# Fitting a nanobody to a glycogen-binding domain

How can a binder cover exposed nonpolar side chains while also satisfying the backbone groups and charges among them? That is the problem posed by this site on an AMP-activated protein kinase glycogen-binding domain-containing protein from Verrucomicrobiota. Its strands present tryptophan, methionine and leucine alongside arginine and lysine, bordered by loops containing proline, serine and glycine.

Target sequence: MKWNRLRRKNMKTKGEKVYTSFELKAPSAEEVMVCGDFTEWESKARRLRRLKSGLWKATLKLPRGDHQYRFKVDGMWLNDPSCSGQIDNGLGGLNSIVTVE

Starting nanobody (VHH): QVQLQESGGGLVQAGGSLRLSCAKSGRNFLPYSMGWFRQAPGKEREFVAAINLLDGSTNYADSVKGRFTILRDKGMNTAYLQMNSLEPEDTAVYYCAARLNNEKFEEKPDFWGQGTQVTVSS

The predicted pose of the binder on its target:
């Protein structure tokens, strides 16, 4: 029964921003950034905050819909290793996809 | 995209040691994990060791536990395989491999090196 999905879909409006969390466990990293369509890629890349556990986190408000992104770990690109959605970025690599609902 | 270059293979007497290196090029992308497989003549390629480049965690085949150690450099560009107490049964071509996601390394690596020969003489 999918009534909750239908009701949720009907209540959402295009362009509404929703808190979206980006996480990466990288205890050996010195710097982790998230770059995506929502940061104008590298131009306004968001720095993640390192927790004591070695988990890196940031929370951004994103419009509903699909967004493409990558992590940058100590200057090197990394697709989100926990993300199953990927798309060719036209540069010989892949971008991760997050769906904001 | 990711290219892998092995080095450090060669001939060694039983009981000896070798250190293999695997350098990745295409430095704009970081694989999630790197590691090693090997293939002896007439046998199928088998998993040896893997290291997660983000957290340093390691995994080893039972046949090499206690004798082999996988390491990484701080720059996350090179993996090393320190092979101690080598036996003639360790003779094989050793292949570096890399995986882009957090699934098990040994199941389906995404990129492979050319291989380097290790020969252990009795």
């Amino acid at each position: 029964m999918k009534w909750n999905r239908l009701r949720r879909k009907n209540m959402k409006t295009k362009g509404e921003k929703v808190y979206t969390s980006f996480e990466l466990k990288a205890p050996s990293a010195e710097e982790v950034m998230v770059c995506g369509d929502f940061t104008e890629w590298e131009s306004k890349a968001r720095r993640l905050r390192r927790l004591k556990s070695g988990l890196w986190k940031a929370t951004l408000k994103l419009p509903r819909g699909d967004h493409q992104y990558r992590f940058k770990v100590d200057g090197m690109w990394l697709n989100d290793p926990s993300c199953s959605g990927q798309i060719d970025n036209g540069l010989g690599g892949l971008n991760s996809i997050v769906t904001v609902e | 995209q990711v290219q892998l270059q092995e080095s450090g293979g060669g001939l060694v007497q039983a009981g000896g040691s070798l250190r293999l290196s695997c350098a990745k090029s295409g430095r704009n992308f970081l694989p999630y994990s790197m590691g090693w497989f090997r293939q002896a003549p007439g046998k199928e390629r088998e998993f040896v060791a893997a290291i997660n480049l983000l957290d340093g965690s390691t995994n080893y085949a039972d046949s090499v536990k206690g004798r082999f150690t996988i390491l990484r450099d701080k720059g996350m560009n090179t993996a090393y395989l320190q092979m101690n107490s080598l036996e003639p049964e360790d003779t094989a071509v050793y292949y570096c491999a890399a995986r882009l996601n957090n699934e098990k390394f040994e199941e389906k690596p995404d990129f492979w090196g050319q291989g380097t020969q290790v020969t252990v003489s009795s």

None of these binders has been made or assayed, so all structures and binding effects are predictions. Numbering is sequential along each chain, without an antibody scheme.

Of the nanobody's binding loops, CDR1 initially lies against target Trp77, CDR2 reaches target Ala26 through Ser28, and CDR3 meets target Pro81. Each design is compared with the baseline, the best sequence so far.

## 1. Asparagine 28 to aspartate

This mutation leaves predicted binding about the same. Either CDR1 residue forms a backbone hydrogen bond with target Trp77, and the added charge finds no partner in this pose. The baseline keeps Asn28.

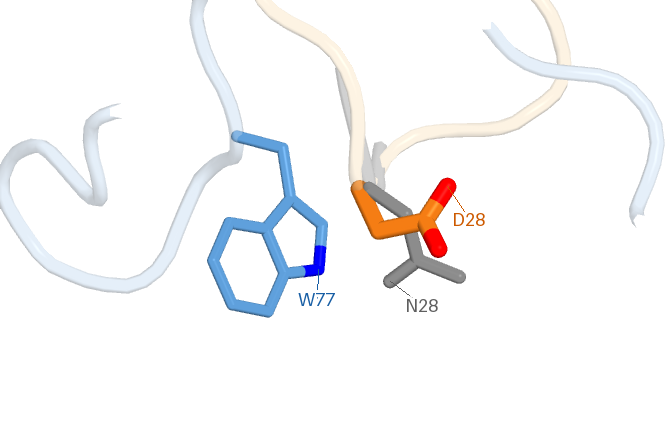
Asparagine 28 to aspartate beside target Trp77, with the old side chain gray, the new one orange and the target blue. Here and below, any dashes link polar atoms that lie close in one sampled model; the text goes by what most predictions agree on, which may be fewer bonds.

## 2. Leucine 30 to methionine

The design outperforms the baseline in silico. Binder residue 30 keeps its contacts with target Met76 and Trp77 but trades target Val73 for Leu78, which a longer, unbranched chain may reach more easily. Some contacts disappear elsewhere, including a backbone hydrogen bond from binder Leu54 to target Ser28. Met30 is carried forward.

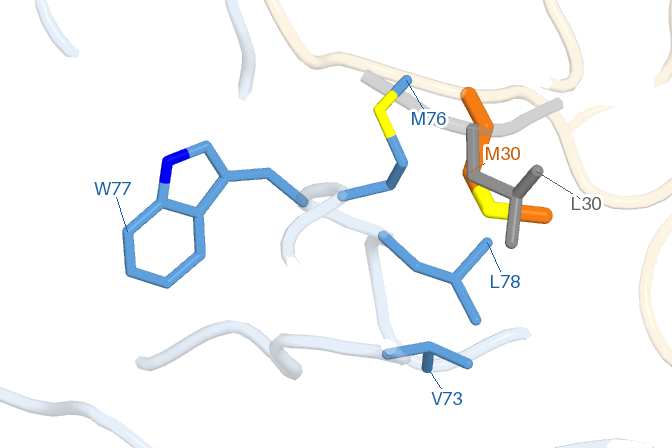
Leucine 30 to methionine among target Val73, Met76, Trp77 and Leu78.

## 3. Glycine 56 to leucine and asparagine 102 to glutamate

Together, these mutations are predicted to strengthen binding. In CDR3, Glu102 preserves the backbone hydrogen bond and packing with target Pro81 and extends to target Ser82. In CDR2, Leu56 only grazes target Ser28, while Leu54 regains its bond to that residue. Either mutation could be responsible, and both enter the baseline.

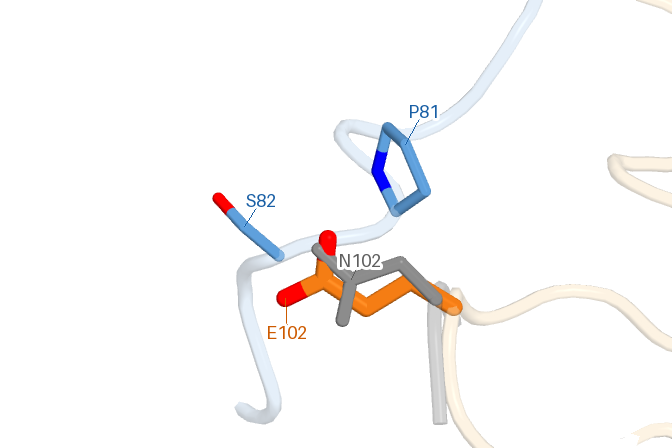
Asparagine 102 to glutamate with target Pro81 and Ser82.

## 4. Phenylalanine 29 to serine

This design underperforms in silico. The binder's ring rests against target Trp77 and Gly93, whereas serine offers a hydrogen bond to target Asn79. Binder Asn28 and Leu54 also lose their backbone bonds to the target. In this setting, the new polar contact apparently cannot repay those losses, so the baseline is unchanged.

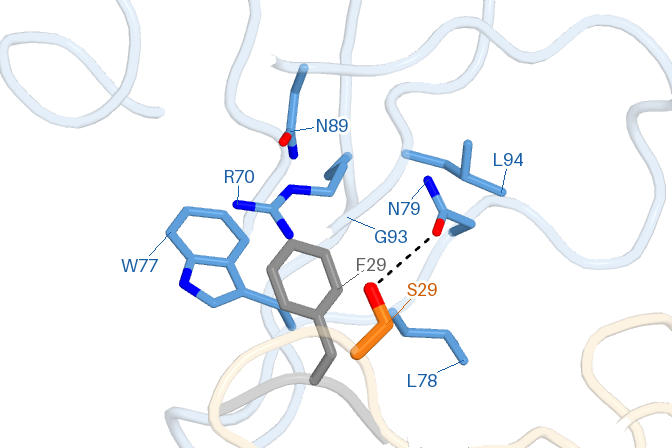
Phenylalanine 29 to serine amid target residues including Trp77, Asn79 and Gly93.

## 5. Asparagine 28 to glutamine

Predicted binding holds about level. The longer amide leaves the same backbone hydrogen bond to target Trp77, as is reasonable for a contact that does not use the side chain. The mutation is not kept.

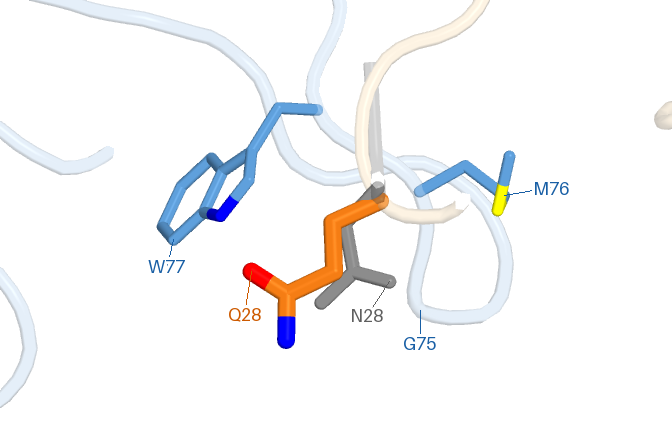
Asparagine 28 to glutamine near target Gly75, Met76 and Trp77.

## 6. Glutamate 103 to glycine

The mutation is predicted to strengthen binding. Neither residue at this CDR3 position makes lasting contact with the target, so the effect seems indirect. Binder Phe29 now reaches target Leu78 and Leu94, and binder Leu56 settles against target Ser28. Added flexibility or the loss of a charge may let the loops seat better. Gly103 joins the baseline.

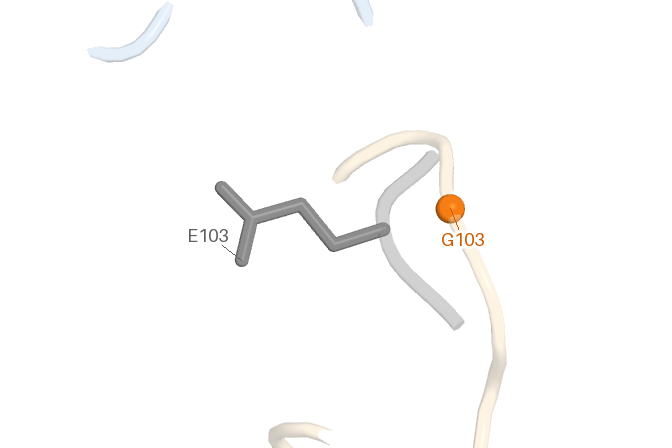
Glutamate 103 to glycine, with no target residue near enough to show.

## 7. Asparagine 28 to aspartate, phenylalanine 29 to serine and leucine 100 to phenylalanine

In silico, the combination outperforms the baseline. Binder Asp28 exchanges the backbone bond to target Trp77 for one to target Gly92 and forms a salt bridge with target Arg70. Binder Ser29 covers less surface than the ring, but touches target Trp77 and hydrogen-bonds to target Asn79.

Binder Phe100 merely brushes target Pro81, giving up leucine's contacts with target Asn79 and Leu94. Binder Arg27 now lies against that Leu94, while binder Asn101 loses its contacts with target Pro81 and Cys83.

All three mutations are carried forward. Alone on earlier baselines, Asp28 is neutral and Ser29 unfavorable, so context appears to matter. Removing the ring may let aspartate reach the arginine, but no single mutation can be credited.

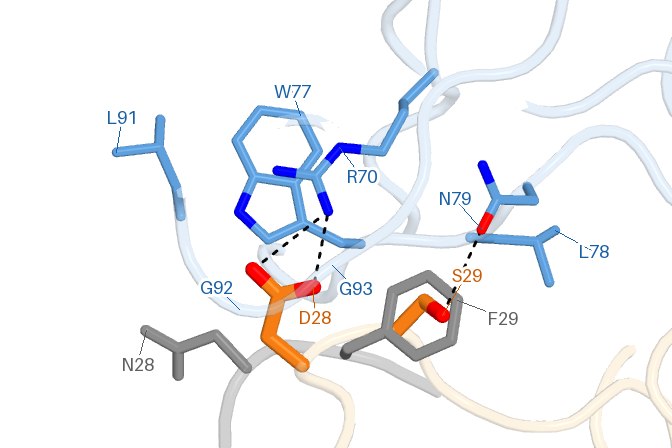
Phenylalanine 29 to serine and asparagine 28 to aspartate, with target residues including Arg70, Trp77, Asn79 and Gly92.

## 8. Arginine 27 to asparagine and leucine 56 to serine

This pair is predicted to weaken binding. Binder Arg27 and Leu56 lean on target Leu94 and Ser28, respectively, while their shorter replacements only skim the surface. Lost packing probably outweighs the hydrogen bonds gained elsewhere, to target Arg70 and Cys83, though each mutation's share is unknown. Neither is kept.

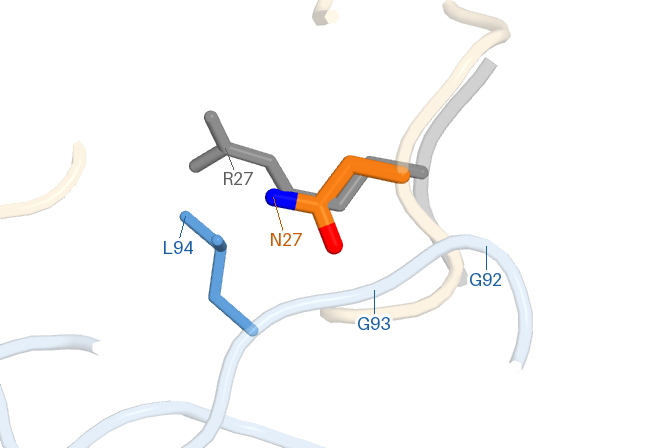
Arginine 27 to asparagine beside target Gly92, Gly93 and Leu94.

## 9. Arginine 27 to proline, aspartate 28 to lysine and leucine 54 to methionine

The design underperforms in silico by a wide margin. Binder Lys28 loses both the salt bridge to target Arg70 and the backbone bond to target Gly92. Binder Pro27 meets target Gly92 and Gly93 instead of Leu94, while binder Met54 reproduces leucine's contacts. Charge reversal is a plausible cause, but it is not isolated here. The baseline stands.

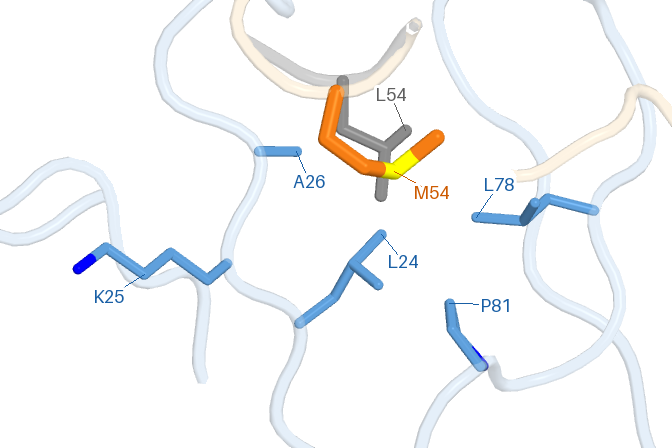
Leucine 54 to methionine among target Leu24, Lys25, Ala26, Leu78 and Pro81.

## 10. Leucine 54 to isoleucine

Isoleucine is predicted to weaken binding. It still touches target Ala26 and Leu78, but the backbone hydrogen bond to target Ser28 is gone. Branching closer to the main chain may shift CDR2 enough to break that bond. The binder retains Leu54.

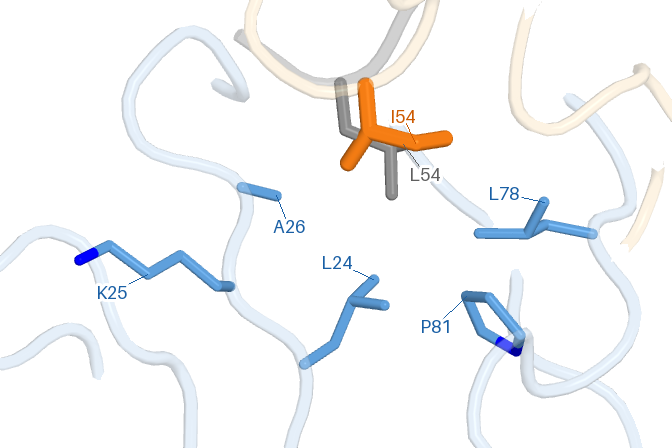
Leucine 54 to isoleucine with target residues including Ala26 and Leu78.

## 11. Aspartate 55 to tyrosine

The design roughly ties with the baseline in silico. Tyrosine keeps the contact with target Pro27 and the backbone bond to target Ser28, and adds packing against target Lys25. The extra contact brings no evident benefit, so binder Asp55 stays.

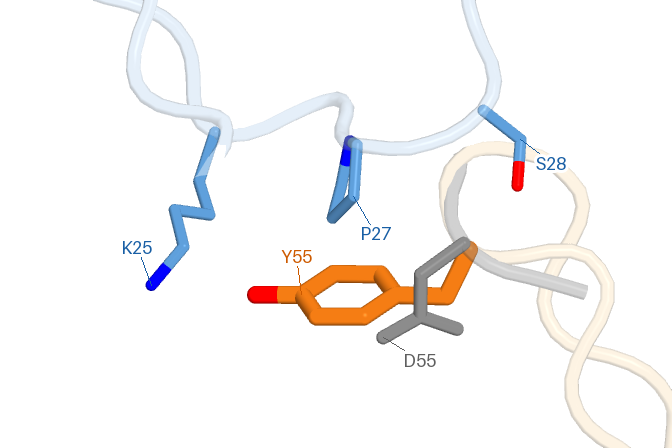
Aspartate 55 to tyrosine beside target Lys25, Pro27 and Ser28.

## 12. Glycine 26 to aspartate

This mutation is predicted to weaken binding sharply. Binder Gly26 scarcely meets target Gly92, and aspartate makes no stable contact, but the neighbors suffer. Binder Arg27 leaves target Leu94, and binder Asp28 loses target Arg70 and Gly92, returning to a backbone bond with target Trp77. Glycine may permit a loop shape that aspartate disfavors, and it is retained.

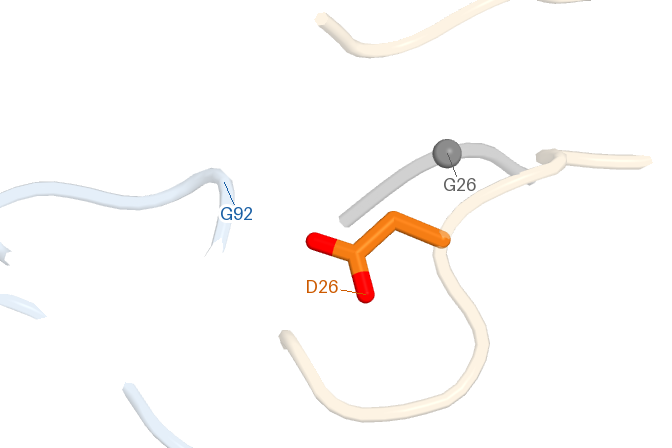
Glycine 26 to aspartate near target Gly92, with the old binder superimposed on the new pose.

## 13. Aspartate 28 to lysine, leucine 54 to phenylalanine and glutamate 102 to tyrosine

In silico, this combination severely underperforms. The nanobody cannot be placed reliably, so there are no new contacts to explain the result. The mutations alter residues that hold target Arg70, Leu78 and Pro81 in the baseline, and any of them could contribute. All are discarded.

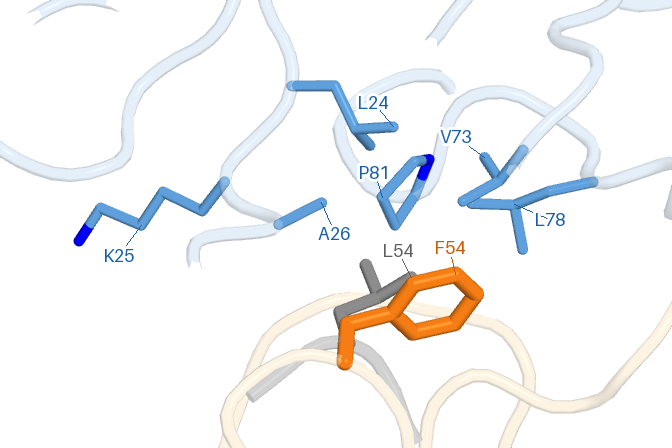
Leucine 54 to phenylalanine with target residues including Ala26, Val73 and Leu78.

## 14. Leucine 54 to tryptophan

Tryptophan is predicted to weaken binding greatly. It keeps target Leu78 but abandons target Ala26 and Ser28 for Val73 and Met76. Binder Met30 loses its packing with target Met76 and Leu78, suggesting that the large ring displaces it. Leucine stays in the baseline.

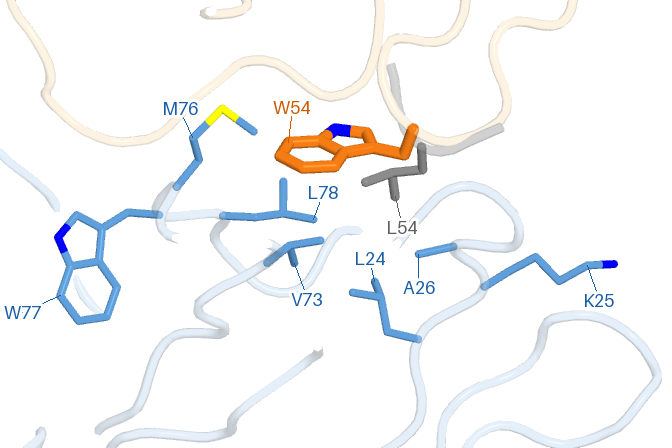
Leucine 54 to tryptophan amid target residues including Ala26, Val73, Met76 and Leu78.

## 15. Tyrosine 32 to leucine

The design underperforms heavily in silico. Both CDR1 residues touch target Pro81, so the contacts alone do not explain the drop. Aromatic rings often stack favorably on proline, which leucine may be unable to match. The binder keeps Tyr32.

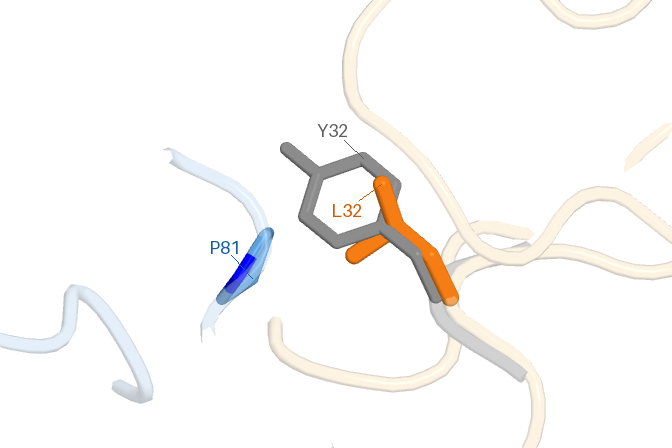
Tyrosine 32 to leucine against target Pro81.

## 16. Glutamate 102 to leucine

Here the mutation is predicted to weaken binding substantially. The backbone bond to target Pro81 and the packing with target Pro81 and Ser82 all persist, leaving the cause unclear. A polar side chain, such as glutamate or the original asparagine, may suit this position better. The baseline is unchanged.

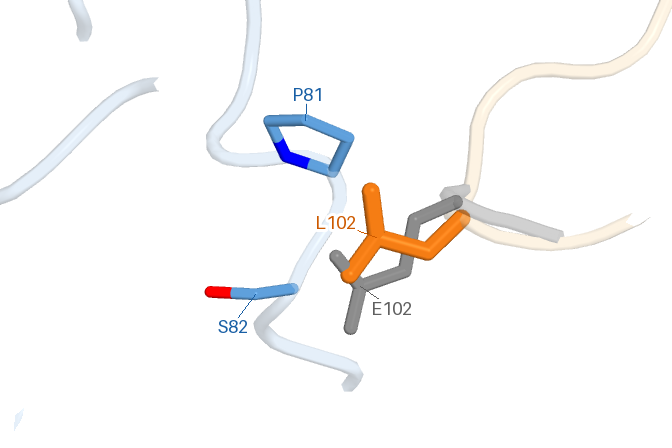
Glutamate 102 to leucine beside target Pro81 and Ser82.

## What this target wants from a binder

The best overall is design 7, which far outperforms the starting nanobody in silico and has a confidently predicted interface. Its new residues are Asp28, Ser29, Met30, Leu56, Phe100, Glu102 and Gly103.

Final sequence: QVQLQESGGGLVQAGGSLRLSCAKSGRDSMPYSMGWFRQAPGKEREFVAAINLLDLSTNYADSVKGRFTILRDKGMNTAYLQMNSLEPEDTAVYYCAARFNEGKFEEKPDFWGQGTQVTVSS

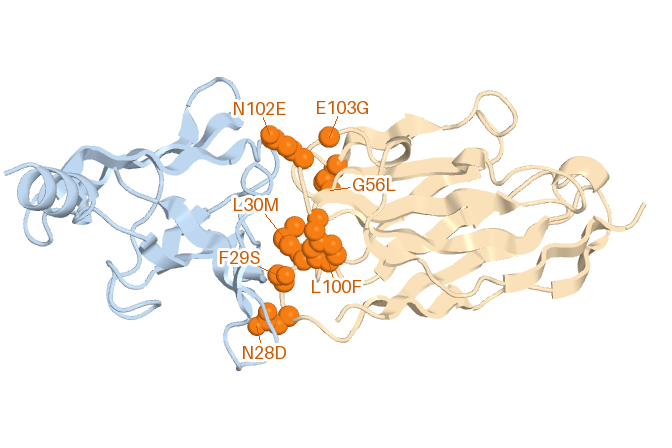
The whole final complex, with the target pale blue, the binder pale orange and the changed side chains as orange spheres.

In CDR1, the predictions favor an acidic residue at 28 facing target Arg70 and a small polar residue at 29 facing target Asn79, a pairing seen only alongside binder Phe100. They also favor a long side chain at 27 over target Leu94, a flexible nonpolar one at 30 against target Met76 and Leu78, and tyrosine at 32 on target Pro81.

In CDR2, leucine at 54 appears to suit target Ala26 and Leu78 while preserving the backbone bond to target Ser28, with binder Asp55 and Leu56 touching the same loop. In CDR3, the predictions favor glutamate at 102 beside target Pro81 and Ser82, followed by glycine.

They disfavor isoleucine or tryptophan at binder position 54, leucine at 32 or 102, and aspartate in place of binder Gly26. Lysine at binder position 28 is also suspect, although it appears only in combinations. Across this site, a mutation's effect on neighboring contacts deserves as much attention as the contacts it makes itself.